# Redesigning an antibody Fv against Arabidopsis DJ1C

The target is Protein DJ-1 homolog C (DJ1C) from Arabidopsis thaliana.

Target sequence: KKVLVPIGYGTEEIEAVVLVDVLRRAGADVTVASVEQKLEVEGSSGTRLLADVLISKCADQVYDLVALPGGMPGAVRLRDCEILEKIMKRQAEDKRLYGAISMAPAITLLPWGLLTRKRTTGHPAFFGKLPTFWAVKTNIQISGELTTSRGPGTSFQFALSLAEQLF

Starting Fv, numbered sequentially along each chain: VH: EVQLVQSGAEVKKPGASVKVSCKASGYTFTDYYIHWVRQAPGQGLEWIGGINPDSGYTVYRRKFQGRVTMTADTSTSTVYMELSSLRSEDTAVYYCARDYYEGMDVWGQGTLVTVSS VL: DVQVTQSPSSLSASVGDRVTITCRSSQSLVYSEGNTYLSWYLHKPGKAPQLLIYEVSNRFSGVPDRFSGSGSGTDFTLTISSLQPEDFATYYCMQYTQFPYTFGQGTKVEIK

No experiment stands behind the structures or binding outcomes here; all are computed predictions.

Step 1. With light-chain Y31->D and E33->S, the binder is predicted to hold the target far more firmly than the starting design, our first reference. Both positions lie in CDR-L1. Light-chain Y31 only grazes target T116, whereas the smaller D31 settles against it. Light-chain E33 brushes the patch around target A92 and E93, while S33 forms a backbone-to-backbone hydrogen bond with E93. Removing a negative charge beside that glutamate may let the loop approach, though neither substitution is tested alone. The gain comes despite losing the salt bridge from light-chain E55 to target K95 and the backbone hydrogen bond from light-chain Y96 to target R117. This design becomes the reference.

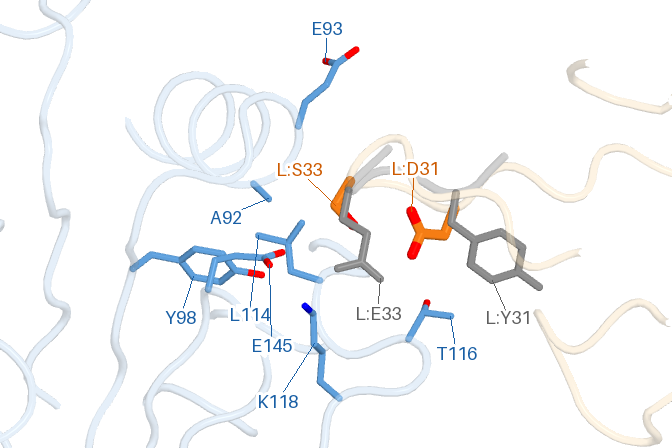
Light-chain Y31->D and E33->S near target A92, E93 and T116, with old side chains in gray, new ones in orange and target residues in blue. Dashes in these pictures mark polar contacts in a single prediction; the text follows the consensus of the predictions, so the two can differ.

Step 2. Heavy-chain G50->W, I51->M, Y57->I and V59->W together bring greatly weakened predicted binding. In the reference, these CDR-H2 residues face target T132 and F133: Y57 rests on the threonine, V59 rests on the phenylalanine, and G50 and I51 skim its surface. The variant cannot be placed reliably on the target, so its contacts are unknown. Two new tryptophans plausibly crowd the space that target F133 needs. The reference stays.

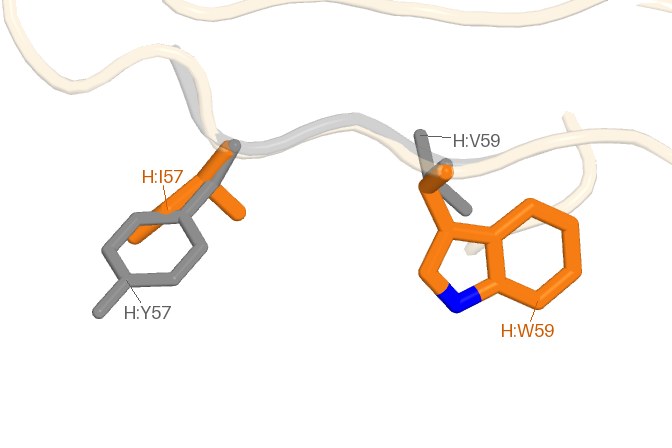
Heavy-chain Y57->I and V59->W, with the old binder laid onto the new pose and no target residue near enough to draw.

Step 3. Heavy-chain S55->T, Y101->S and E102->Y, with light-chain N35->D and T97->I, leave the Fv a stronger predicted binder. The clearest change is in CDR-L1, where the hydrogen bond from light-chain N35 to target K95 becomes a salt bridge from D35. Heavy-chain T55 lightly touches target F127, A135 and V136, where serine reaches only A135. Light-chain position 97 still just grazes target T116, and heavy-chain positions 101 and 102 in CDR-H3 make no lasting contact before or after. The charge pair is a likely contributor, but its share cannot be separated. All five substitutions carry forward.

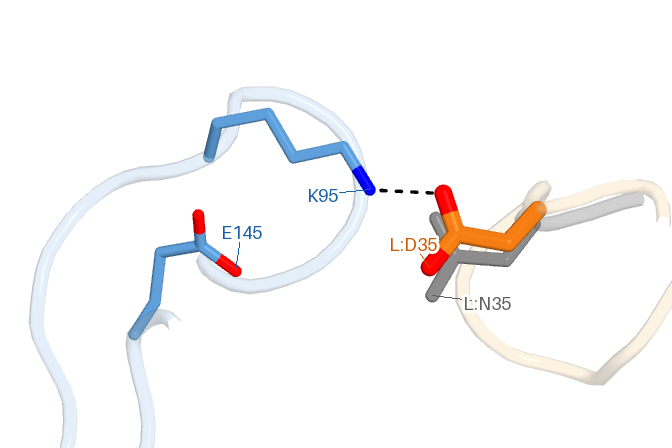
Light-chain N35->D with target K95 and E145.

Step 4. The binder with heavy-chain S101->D and Y102->E plus light-chain S33->T is a weaker predicted hit than the reference. Heavy-chain D101 gains only a faint touch on target R117, position 102 stays out of steady contact, and light-chain T33 leans on target A92 as serine does. Elsewhere, heavy-chain Y100 loses its hydrogen bond to target S143, while heavy-chain T55 reaches target K137 and light-chain S32 bonds to the backbone of target G113. These mixed changes identify no single cause, and nothing is kept.

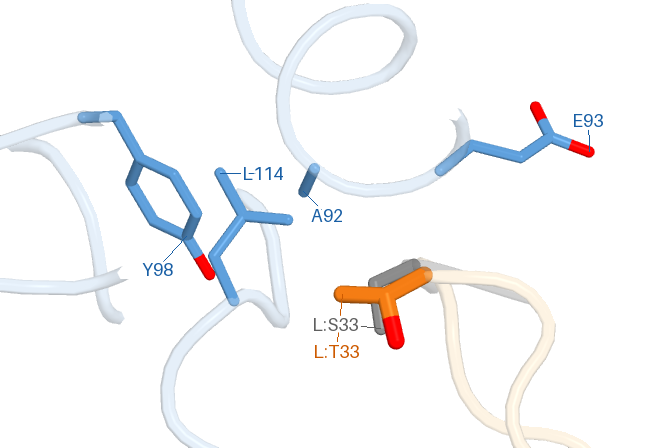
Light-chain S33->T beside target A92, E93 and L114.

Step 5. The binder bearing heavy-chain V106->Y and light-chain S32->N is expected to stick about as well as the reference. Like serine, light-chain N32 sits against target G113 and hydrogen-bonds to the backbone of W112. Its longer side chain also reaches target K89, without evident benefit. Heavy-chain position 106, at the end of CDR-H3, has no stable contact in either form. The reference is unchanged.

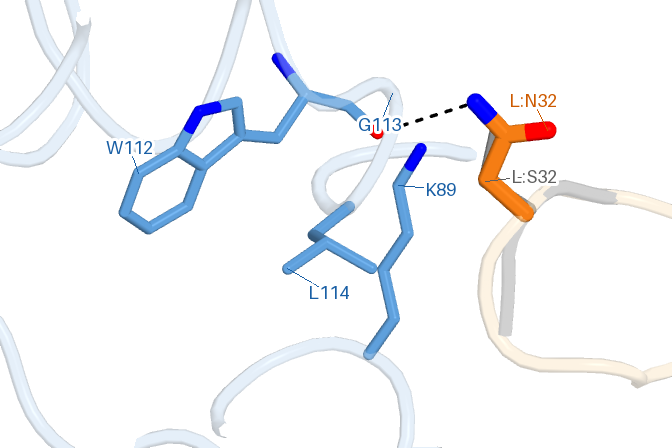
Light-chain S32->N among target K89, W112 and G113.

Step 6. Pairing light-chain S32->N with S33->T has essentially no effect on predicted binding. Light-chain N32 again reaches target K89, and T33, with its extra methyl group, adds target L114 to the existing contact with A92. Light-chain D35 gains a salt bridge to target K118 and heavy-chain T55 meets target F127, but heavy-chain Y100 lets go of target S143. Added contacts do not guarantee improvement, and the pair is set aside.

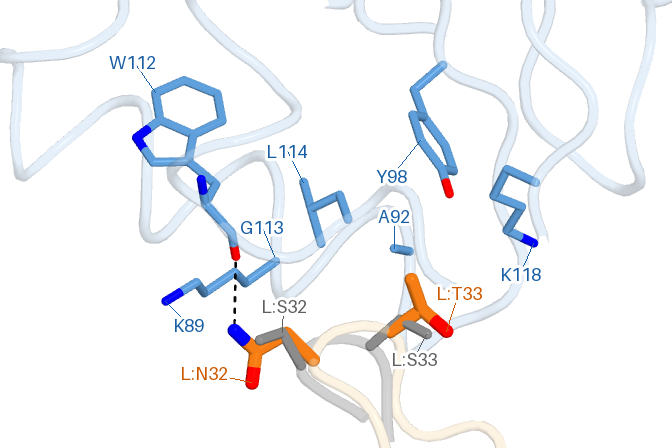
Light-chain S32->N and S33->T facing target K89, A92, G113 and L114.

Step 7. With heavy-chain I34->M and light-chain S33->T, the modelled binder holds the target less firmly. Heavy-chain position 34 in CDR-H1 has no steady target contact either way, while light-chain T33 again extends from target A92 to L114. Despite gains at heavy-chain T55 and light-chain S32, heavy-chain Y100 loses both its packing against target R119 and its bond to S143. Methionine might shift the heavy-chain loops from within, but the threonine could also be responsible. Neither is adopted.

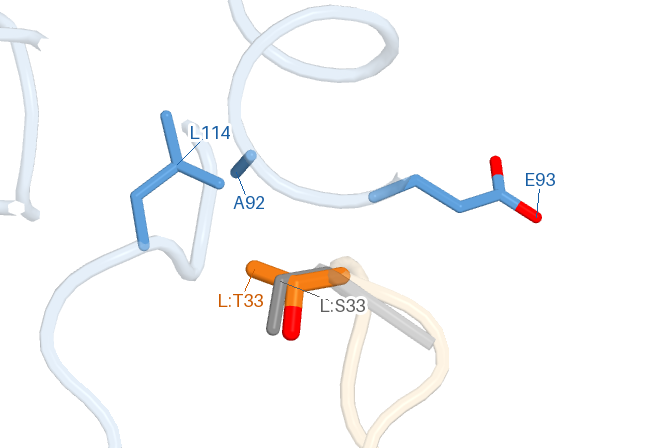
Light-chain S33->T with target A92, E93 and L114.

Step 8. The predicted consequence of heavy-chain Y102->E and V106->Y is roughly preserved binding. Neither CDR-H3 position engages the target consistently, before or after. Light-chain S33 slips off target A92, and heavy-chain Y100 again loses its bond to target S143, which suggests that this bond is dispensable. The reference stands.

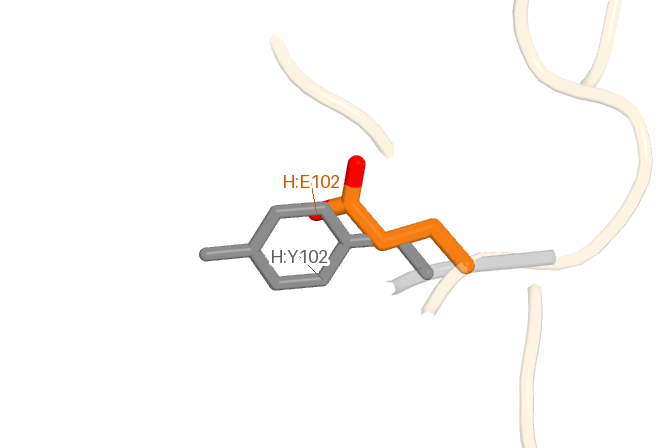
Heavy-chain Y102->E, with no target residue close enough to draw.

Step 9. Heavy-chain Y57->N with light-chain S32->N and S33->T leaves the Fv a slightly stronger predicted binder. The light-chain pair keeps the serines' contacts and adds target K89 and L114. That pair alone is neutral in step 6, so heavy-chain Y57->N appears to supply the small edge, at least in this combination. Asparagine rests against target T132 just as tyrosine does, so the contacts do not explain why. All three substitutions enter the reference.

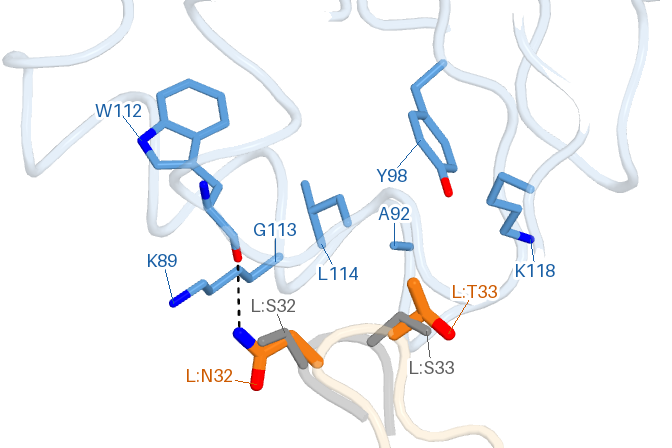
Light-chain S32->N and S33->T near target K89, A92, W112 and L114.

Step 10. With heavy-chain S101->T and Y102->E and light-chain N32->S, the binder is a weaker computed hit than the reference. The restored light-chain serine gives up target K89, although it hydrogen-bonds to the backbones of both W112 and G113. Neither heavy-chain position makes lasting contact before or after. As in steps 4 and 7, light-chain T33 sits beside S32 and the design fares worse, so the threonine may need N32 as its neighbor. Replacing heavy-chain S101, as in step 4, is another possible cause. The variant is dropped.

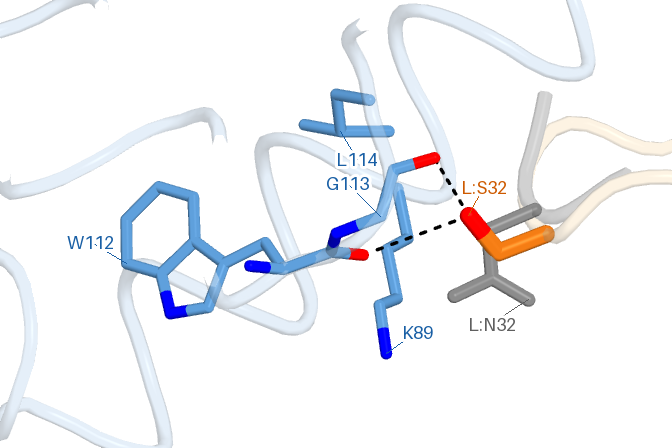
Light-chain N32->S beside target K89, W112 and G113.

Step 11. The binder bearing heavy-chain V59->I and M104->F is predicted to stick about as well as the reference. Isoleucine preserves valine's hydrophobic contact with target F133, and position 104 in CDR-H3 remains without a steady partner. New interactions elsewhere, including a salt bridge from heavy-chain D31 to target R119, bring no clear advantage. Neither substitution is retained.

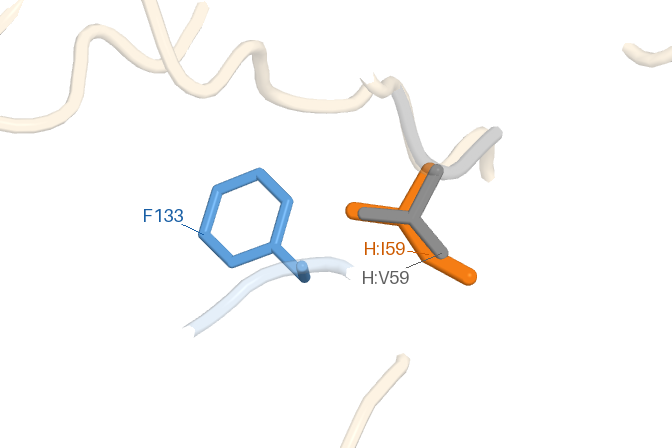
Heavy-chain V59->I next to target F133.

Step 12. Heavy-chain T30->D and V106->Y with light-chain F99->W have no appreciable effect on computed binding. Heavy-chain position 30 in CDR-H1 bonds to target R119 through its backbone, which probably explains its tolerance, and position 106 still lacks stable contact. In CDR-L3, tryptophan covers target F133 and W134 as phenylalanine does. The reference stays.

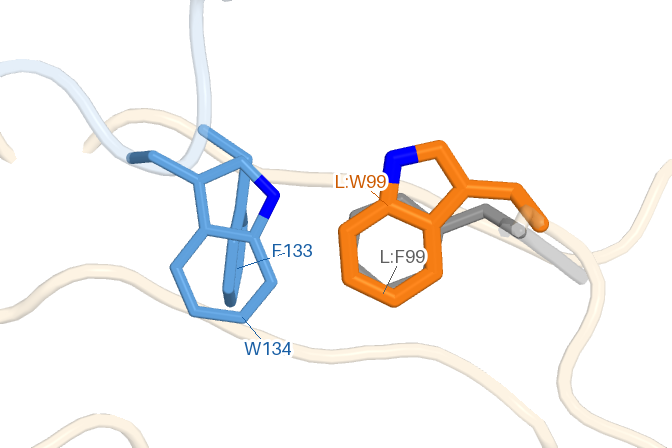
Light-chain F99->W against target F133 and W134.

Step 13. With heavy-chain H35->Y alone, the binder is predicted to hold the target less firmly. Either ring at this CDR-H1 position contacts target F133, but the surroundings change. Heavy-chain Y33 loses its hydrogen bond to target R119, heavy-chain Y100 loses its backbone bond to target R117, and light-chain Y37 comes away from target T116. The larger tyrosine probably disturbs a closely fitted pocket. Histidine stays.

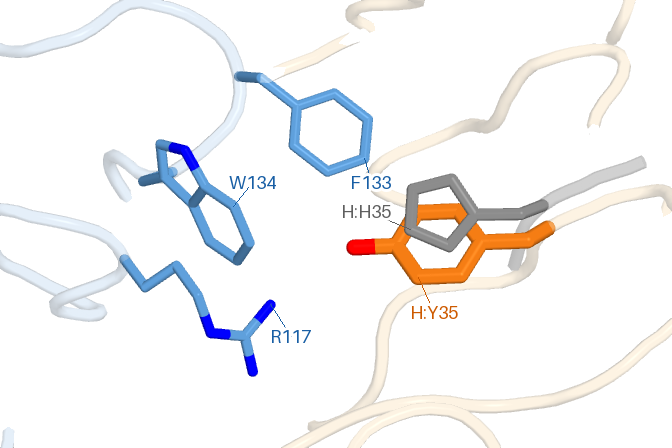
Heavy-chain H35->Y with target R117, F133 and W134.

Step 14. Heavy-chain Y102->E by itself leaves predicted binding about the same. Neither residue makes steady target contact, and the design tolerates losing hydrogen bonds from heavy-chain Y33 to target R119 and from heavy-chain D54 to the backbone of target K137. This suggests that the setbacks in steps 4 and 10 involve the accompanying substitutions. The reference keeps its tyrosine.

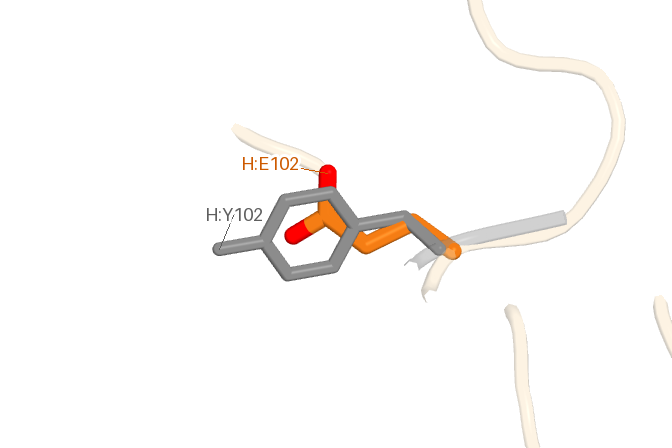
Heavy-chain Y102->E, with no target residue within drawing range.

The best design overall comes from step 9 and combines the substitutions of steps 1, 3 and 9. It is predicted to bind far better than the start, with moderate confidence in its modelled interface.

Final sequence: VH: EVQLVQSGAEVKKPGASVKVSCKASGYTFTDYYIHWVRQAPGQGLEWIGGINPDTGNTVYRRKFQGRVTMTADTSTSTVYMELSSLRSEDTAVYYCARDYSYGMDVWGQGTLVTVSS VL: DVQVTQSPSSLSASVGDRVTITCRSSQSLVDNTGDTYLSWYLHKPGKAPQLLIYEVSNRFSGVPDRFSGSGSGTDFTLTISSLQPEDFATYYCMQYIQFPYTFGQGTKVEIK

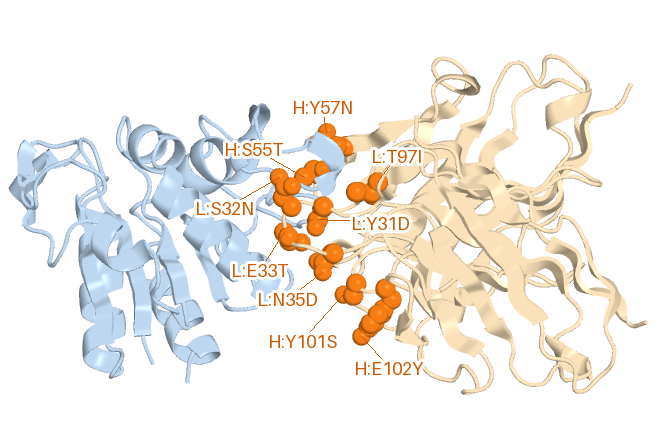
The final complex, with the target in pale blue, the binder in pale orange and side chains that differ from the start as orange spheres.

So what does DJ1C want from a binder? The predictions favor a snug aromatic and hydrophobic pocket around target F133 and W134, built from heavy-chain Y33, H35 and V59 and light-chain F99. Isoleucine at heavy-chain 59 and tryptophan at light-chain 99 are tolerated. Target R117 is met by acidic heavy-chain D99 and light-chain tyrosines 37, 96 and 101. Heavy-chain Y100 lies against target R119, and polar heavy-chain N52 and D54 bond to the target backbone.

In CDR-L1, the predictions favor compact polar or acidic residues: light-chain D31 against target T116, D35 opposite target K95, and either serine at 33 or threonine paired with N32. Heavy-chain N57 appears slightly preferable to tyrosine beside target T132. They disfavor tyrosine at heavy-chain 35 and, judging only from combined substitutions, glutamate at light-chain 33 and tryptophans at heavy-chain 50 and 59, beside target F133.